Side-chain replacements in a nanobody modelled against a Chryseobacterium redoxin domain-containing protein

Target, a redoxin domain-containing protein from the Chryseobacterium group: MTFGILHSQELKTYSFQNLPEKLEKPTLIYMKTSWCSICKIQMHQIEKDPELKNQMNEKVYFVIFDTEKSKEKIEFFGKTYQYISNGNAGIHELALELERNKKPVYPTWILINSAGKVLFYQEGLIDNKSLKTMIRKAF

Starting nanobody, numbered sequentially along the chain: QVQLQESGGGLVQAGGSLRLSCAASGSTSGIYLMGWYRQAPGKQRELVAVIINGDTIYADSVKGRFTISRDNAKNTVYLQMDSLRPEDTAVYYCNAYKLGPYNVEYWGQGTQVTVSS

A model of the two together, with the target as the first chain:
């Protein structure tokens, strides 16, 4: 019998489609692609930090958004977004809406409150200490 | 600005070893990670290994054969490459990622590694 031993370090993730109808926490969007090596490094760092994972699970809806592979229609804050393709290549309209620069940099981090206001925007790798600070400052 | 200078490339027979070095100079404070990528002719550049504050990440194709290490006092990263195979033939690029108000990525000019069978 192993009472008192619990393993609960799993990072919770959401899709846009399974976000709660009533948003009680900010949404933290992580825009990535399948070819982004820095995105893999970023996720590796997060997975090795239980405190950060616990903060993310508690304080945000963490959405991993592959901007080139996500094909479903997305409804987000009253607007509808679709995947755009020109043959074998494509990008989701929501990624175009969220990006602030014409040349995309991955990963891109966007924190949006329940009213749809962007609280934080950053392109590129963020160290775990800075992620913890950003989450804390959002409240 | 950060400048990266690779050294240690060359020609080696399959099964042999090489040690690559990359020295960082200039405004090196804030370098968060350093690493190695490689690009073979006609292929996309791919991650080989990175080191972040002592933690390491390797591509599956080199795991167990390559070892990355860093001398912080010299701002130098090393790649020990053992049990080399012809498919390791590529230009190897040193990479540094500096955190700050804007994240900046730096690349060396590359060093050729050629593994003959």

All structures and binding effects here were computed, and none of the nanobodies was made or assayed.

Mutant 1. In CDR1 of the starting nanobody, tyrosine 32 was changed to methionine. The tyrosine had hydrogen-bonded to target Gln45 and lain against Gln45, Leu125 and Asp127. The mutant was predicted to bind far worse, and the starting sequence remained the working design. No reliable binding mode emerged, perhaps because a flexible chain could not substitute for the broad, hydroxyl-bearing ring.

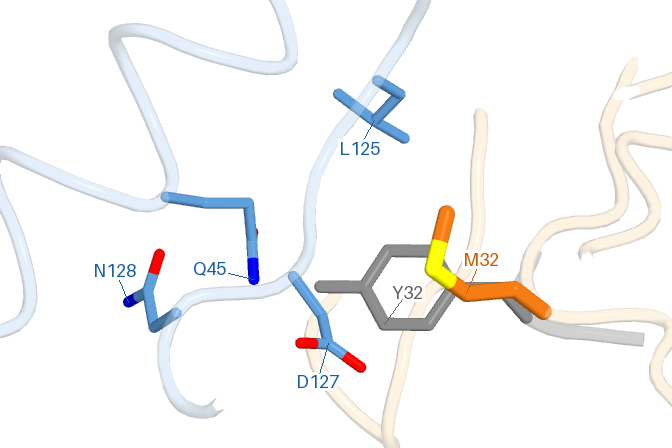
Tyrosine 32 to methionine near target Gln45, Leu125 and Asp127, with the old side chain gray, the new one orange and target residues blue. Throughout, dashed lines are the polar contacts of just the one model drawn; the discussion ignores those that don't recur across predictions.

Mutant 2. Isoleucine 52 was changed to valine and isoleucine 57 to methionine in CDR2, and glutamate 105 to glutamine in CDR3. On the target, Ile52 had touched Gln45, Ile57 had met Ile41 and His44, and Glu105 had grazed Ile38. The combination outperformed the start in silico and became the working design. Met57 extended its reach to target Lys40, Gln105 settled against Ile38, and framework Leu47 met Ile41. Val52 only brushed Gln45, however, and binder Asp55 lost its hydrogen bond to His44. Broader coverage of the target helix may have outweighed these losses, though no replacement could be credited individually.

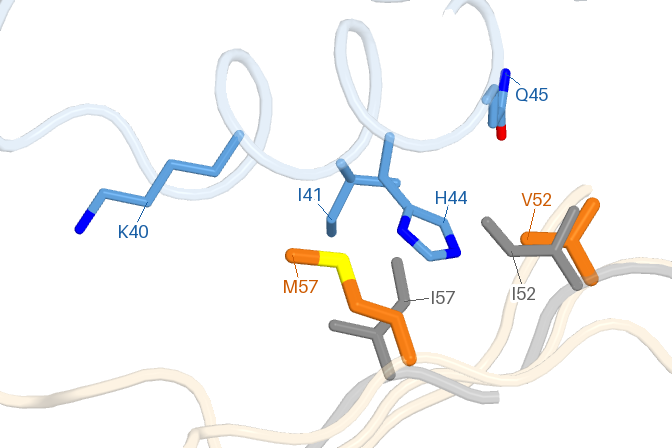
Isoleucine 57 to methionine and isoleucine 52 to valine, with target Lys40, Ile41, His44 and Gln45.

Mutant 3. Valine 52 was returned to isoleucine, and CDR3 valine 104 was changed to threonine. Val52 had made marginal contact with target Gln45, while Val104 had no persistent partner. The pair was expected to enhance affinity, and both were carried forward. Ile52 again rested on Gln45, and binder Asp55 recovered its hydrogen bond to His44. Thr104 made no lasting contact, so the extra carbon at position 52 was the more visible explanation, although it was not tested alone.

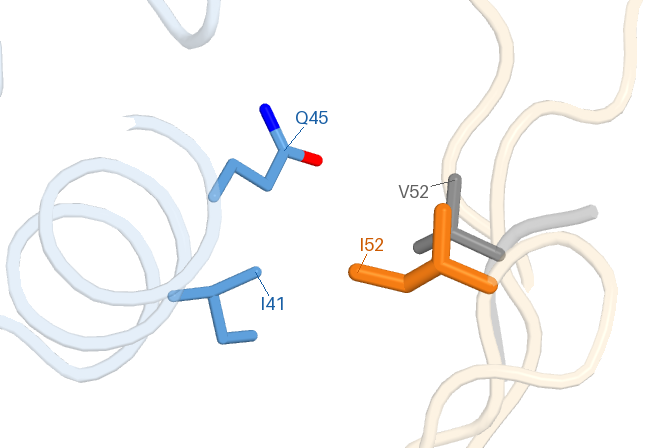
Valine 52 to isoleucine, with target Ile41 and Gln45.

Mutant 4. CDR1 leucine 33, which had leaned on target Ile41, was changed to phenylalanine. This gave a better predicted binder, which became the working design. Phe33 touched both Ile38 and Ile41, and framework Tyr37 gained a hydrogen bond to target Ser37. The larger, flat ring probably covered this nonpolar part of the helix more fully than leucine had.

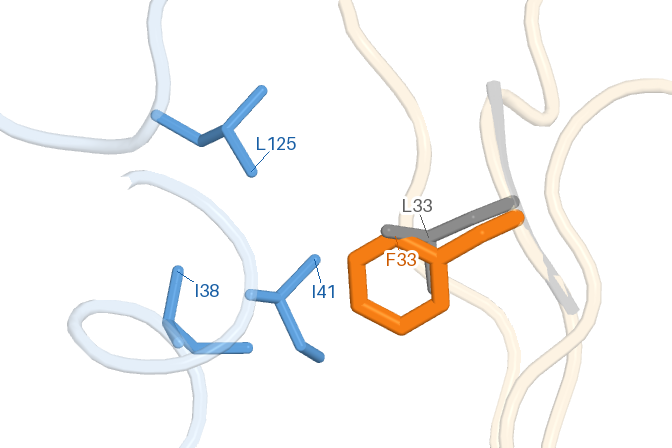
Leucine 33 to phenylalanine, with target Ile38, Ile41 and Leu125.

Mutant 5. CDR2 aspartate 55 was changed to leucine. The aspartate had formed a salt bridge with target Lys48 and a hydrogen bond with His44. The replacement was computed to be strongly unfavorable and was discarded. Leu55 lay against both residues without either polar interaction, and binder Ile52 lost contact with Gln45. Nonpolar packing apparently could not compensate for removing a negative charge beside the lysine.

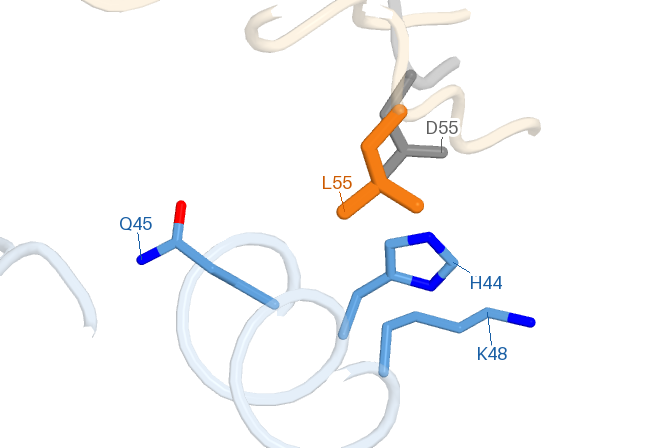
Aspartate 55 to leucine, with target His44, Gln45 and Lys48.

Mutant 6. CDR3 leucine 99, which had rested on target Asp127, was changed to isoleucine. The mutant underperformed the working design in silico and was not kept. Ile99 lost that contact and merely skimmed Leu125. Because the two side chains are isomers, shape was the likely cause: branching closer to the backbone may have kept isoleucine from reaching the same surface.

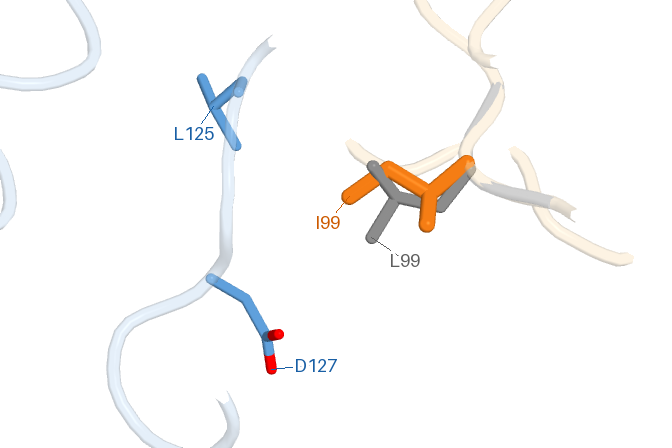
Leucine 99 to isoleucine, with target Leu125 and Asp127.

Mutant 7. Leucine 99 was changed to asparagine and asparagine 103 to serine, both in CDR3. Leu99 had touched target Asp127, and Asn103 had hydrogen-bonded to the backbone of Leu125. Together they were expected to reduce affinity sharply, and neither was retained. The complex could not be modelled with confidence. Asparagine offers less nonpolar surface than leucine, and serine may have been too short to reach the target backbone, but their contributions could not be separated.

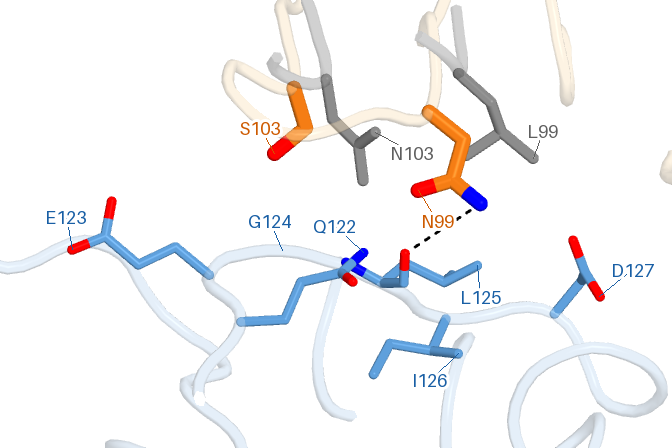
Asparagine 103 to serine and leucine 99 to asparagine, beside the target segment from Gln122 to Asp127.

Mutant 8. Tyrosine 32 was changed to histidine. In the working design, this tyrosine lay against target Leu125 and Asp127 but no longer engaged Gln45. The result was a much poorer predicted binder and was set aside. Yet His32 kept those contacts and hydrogen-bonded to Gln45, while binder Phe33 gained contact with Leu125. The contacts did not explain the decline, though a smaller, more polar ring may have covered the site less effectively.

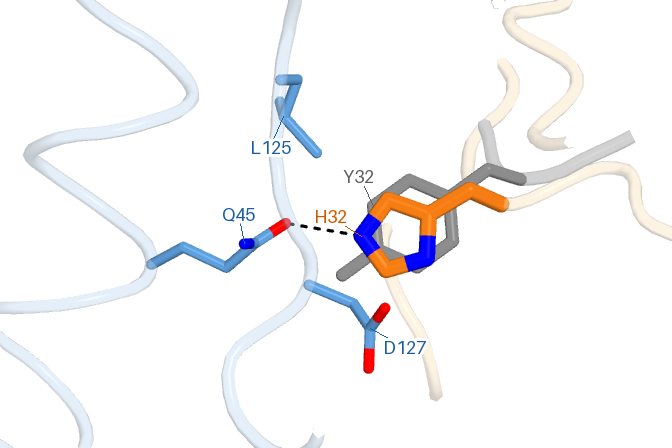
Tyrosine 32 to histidine, with target Gln45, Leu125 and Asp127.

Mutant 9. Aspartate 55, the partner of target His44 and Lys48, was changed to threonine. The mutant was predicted to bind far worse, leaving the working design unchanged. Thr55 still touched Lys48, but the salt bridge and hydrogen bond were gone. With the leucine result, this suggested that the site called for a carboxylate and that a small neutral hydroxyl was insufficient.

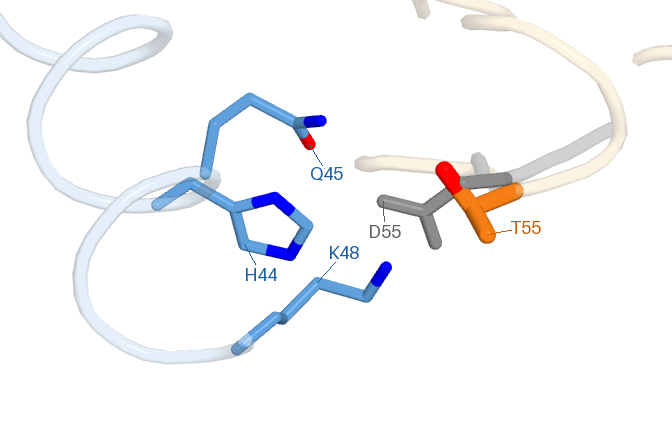
Aspartate 55 to threonine, with target His44, Gln45 and Lys48.

Mutant 10. In CDR2, valine 50 was changed to isoleucine and isoleucine 52 to valine. They had contacted target Ile41 and Gln45, respectively. The exchange was computed to be unfavorable and was not adopted. Both positions kept their partners, and binder Asp55 gained a hydrogen bond to Gln45, but framework Leu47 lost contact with target Ser37. Moving bulk from position 52 to position 50 may have subtly disturbed the fit along the helix.

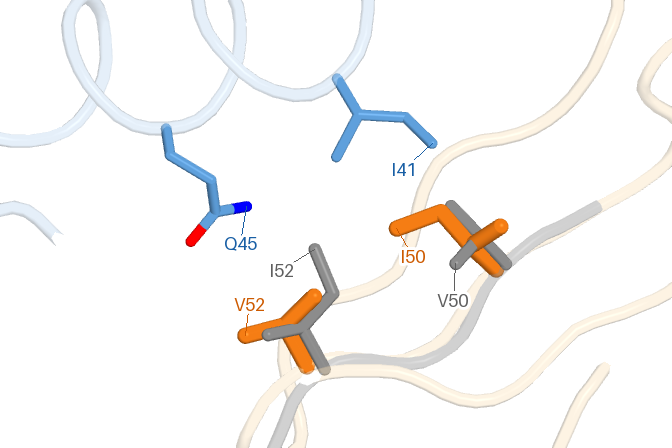
Isoleucine 52 to valine and valine 50 to isoleucine, with target Ile41 and Gln45.

Mutant 11. Threonine 56 and methionine 57 in CDR2 were each changed to aspartate, and CDR3 tyrosine 97 to leucine. On the target, Thr56 had grazed His44, Met57 had covered Lys40, Ile41 and His44, and Tyr97 had touched Ile38 and Leu125 while hydrogen-bonding to the Leu125 backbone. The mutant underperformed by a wide margin in silico and was dropped. No dependable complex was obtained. Placing charge near Ile41 and removing the tyrosine's ring and hydroxyl were both plausible causes.

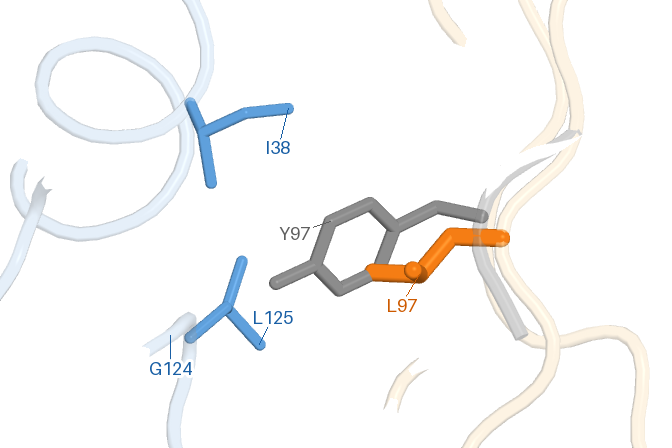
Tyrosine 97 to leucine, with the mutant laid onto the working design's pose beside target Ile38, Gly124 and Leu125.

Mutant 12. Phenylalanine 33 was changed to tyrosine, isoleucine 52 to glutamine and asparagine 103 to glutamine. On the target, Phe33 had met Ile38 and Ile41, Ile52 had met Gln45, and Asn103 had bonded to the Leu125 backbone. This set was expected to reduce affinity greatly and was not kept. Tyr33 retained only Ile41, Gln52 had no stable partner, and Gln103 touched Gly124 without the backbone bond. Framework Tyr37 lost its hydrogen bond to target Ser37, and Leu47 lost contact with that serine. The longer amide at 103 and the polar chain at 52 may each have fitted poorly.

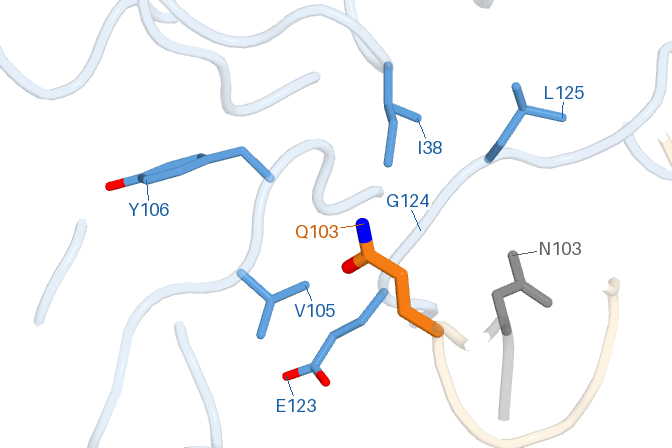
Asparagine 103 to glutamine, with target residues including Ile38, Glu123, Gly124 and Leu125.

Mutant 13. Tyrosine 32 was changed to phenylalanine and isoleucine 52 to valine. The former had lain against target Leu125 and Asp127, the latter against Gln45. A much poorer predicted binder resulted, and the working design stood. Both new residues kept the same partners, so the contacts offered no explanation. Val52 had accompanied a milder decline in mutant 10, hinting that the tyrosine hydroxyl mattered, but this pair did not isolate it.

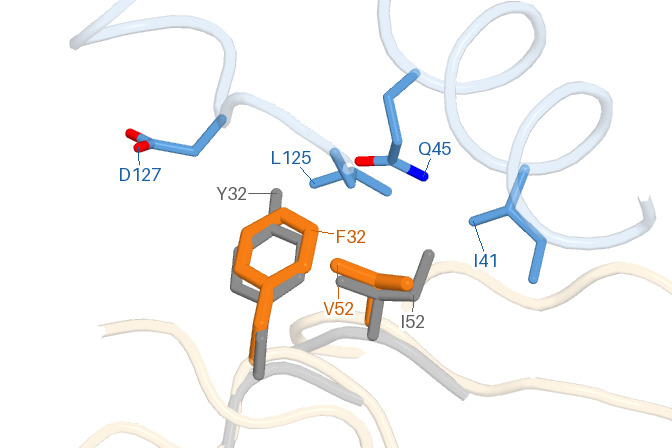
Tyrosine 32 to phenylalanine and isoleucine 52 to valine, with target Ile41, Gln45, Leu125 and Asp127.

Mutant 14. Isoleucine 52 was changed to valine and aspartate 55 to asparagine. Ile52 had touched target Gln45, and Asp55 had paired with His44 and Lys48. The mutant was predicted to bind worse and was not carried forward. Val52 still met Gln45, whereas Asn55 touched Lys48 with neither the salt bridge nor the His44 hydrogen bond. Asparagine preserves the shape of aspartate without its charge, which may explain a decline milder than with leucine or threonine, although Val52 could also have contributed.

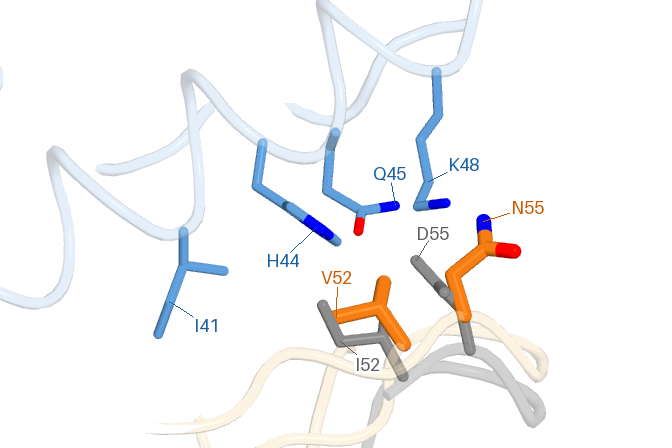
Aspartate 55 to asparagine and isoleucine 52 to valine, with target Ile41, His44, Gln45 and Lys48.

Mutant 15. Within CDR2, valine 50 was changed to threonine, aspartate 55 to valine and threonine 56 to serine. On the target, Val50 had contacted Ile41, Asp55 had bonded to His44 and Lys48, and Thr56 had brushed His44. The combination was computed to be highly unfavorable and was discarded. Thr50 and Ser56 kept the earlier contacts, but Val55 only rested against Lys48. Binder Phe33 also lost target Ile38, and Leu47 lost Ser37. The missing carboxylate was a likely contributor, possibly compounded by a hydroxyl beside nonpolar Ile41.

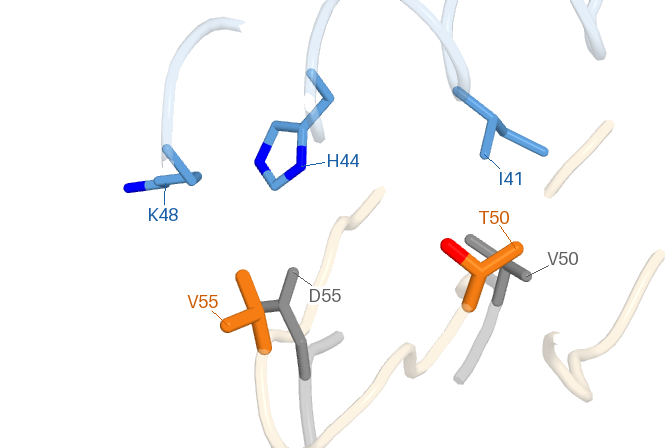
Aspartate 55 to valine and valine 50 to threonine, with target Ile41, His44 and Lys48.

Mutant 16. Phenylalanine 33 was changed to histidine and threonine 56 to proline. Phe33 had covered target Ile38 and Ile41, while Thr56 had lightly touched His44. The pair underperformed severely in silico, and neither replacement was kept. The nanobody could not be placed reliably on the target. A polar ring may have suited the isoleucines poorly, or proline may have distorted CDR2.

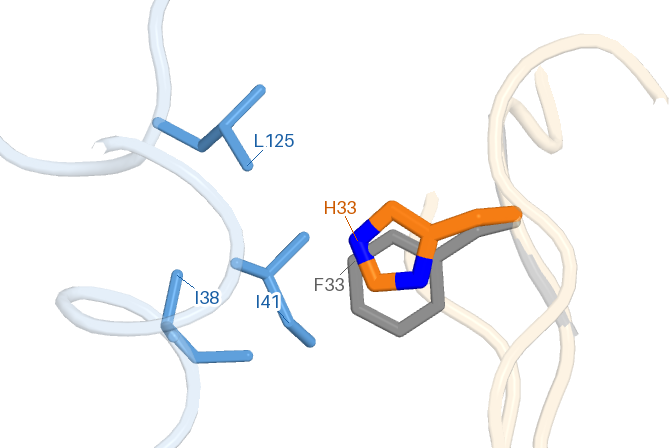
Phenylalanine 33 to histidine, with the mutant laid onto the working design's pose beside target Ile38, Ile41 and Leu125.

Mutant 17. Phenylalanine 33, in contact with target Ile38 and Ile41, was changed to tyrosine. Predicted affinity was essentially unchanged, and the working design kept phenylalanine. Tyr33 touched only Ile41, and framework Tyr37 lost its hydrogen bond to target Ser37. Those losses evidently cost little, suggesting that a large ring against Ile41 was the main benefit at this position. The result also pointed to the two glutamines as the likelier source of the decline in mutant 12.

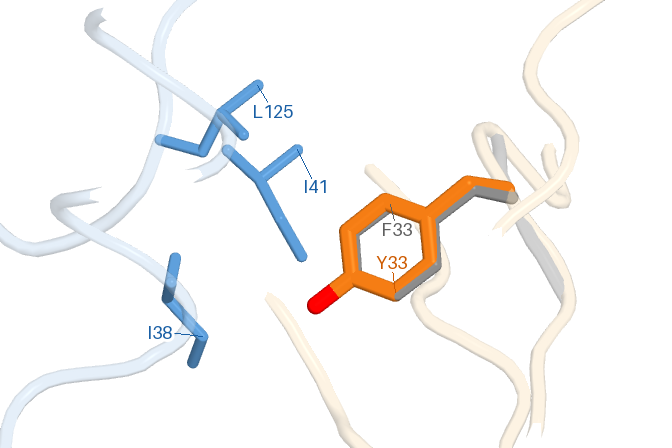
Phenylalanine 33 to tyrosine, with target Ile38, Ile41 and Leu125.

The best design overall was mutant 4, which was predicted to bind far better than the start, with a confidently modelled interface. It carried leucine 33 to phenylalanine, isoleucine 57 to methionine, valine 104 to threonine and glutamate 105 to glutamine.

Final nanobody: QVQLQESGGGLVQAGGSLRLSCAASGSTSGIYFMGWYRQAPGKQRELVAVIINGDTMYADSVKGRFTISRDNAKNTVYLQMDSLRPEDTAVYYCNAYKLGPYNTQYWGQGTQVTVSS

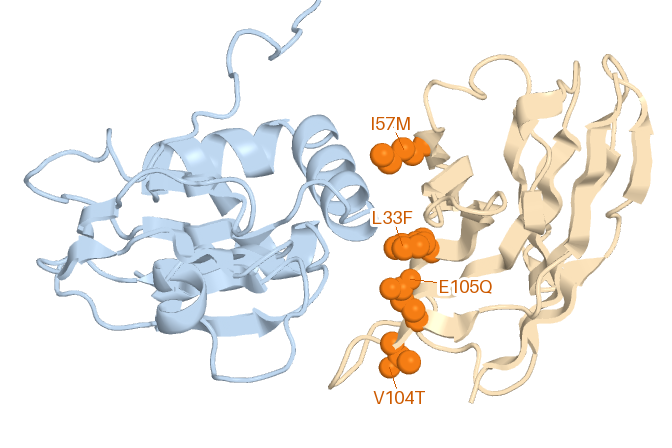
The whole final complex, with the target pale blue, the nanobody pale orange and side chains differing from the start as orange spheres.

Along the target helix, the predictions favored nonpolar coverage of Ile41 and its neighbors, ideally with phenylalanine or tyrosine at binder position 33. Val50, Ile52 and Met57 completed this surface, though they were varied only in combinations, and framework Tyr37 and Leu47 met target Ser37. Beside target His44 and Lys48, the predictions favored negatively charged aspartate at position 55 over every neutral residue tried.

At the target loop containing Leu125 and Asp127, they favored tyrosine at binder position 32 and leucine at 99. Binder Tyr97 and Asn103 supplied hydrogen bonds to the Leu125 backbone and appeared worth preserving, though neither was replaced alone. The computed results argued against neutralizing Asp55, replacing Tyr32 and moving the branch point of Leu99, and more tentatively against putting small polar or charged side chains against Ile41.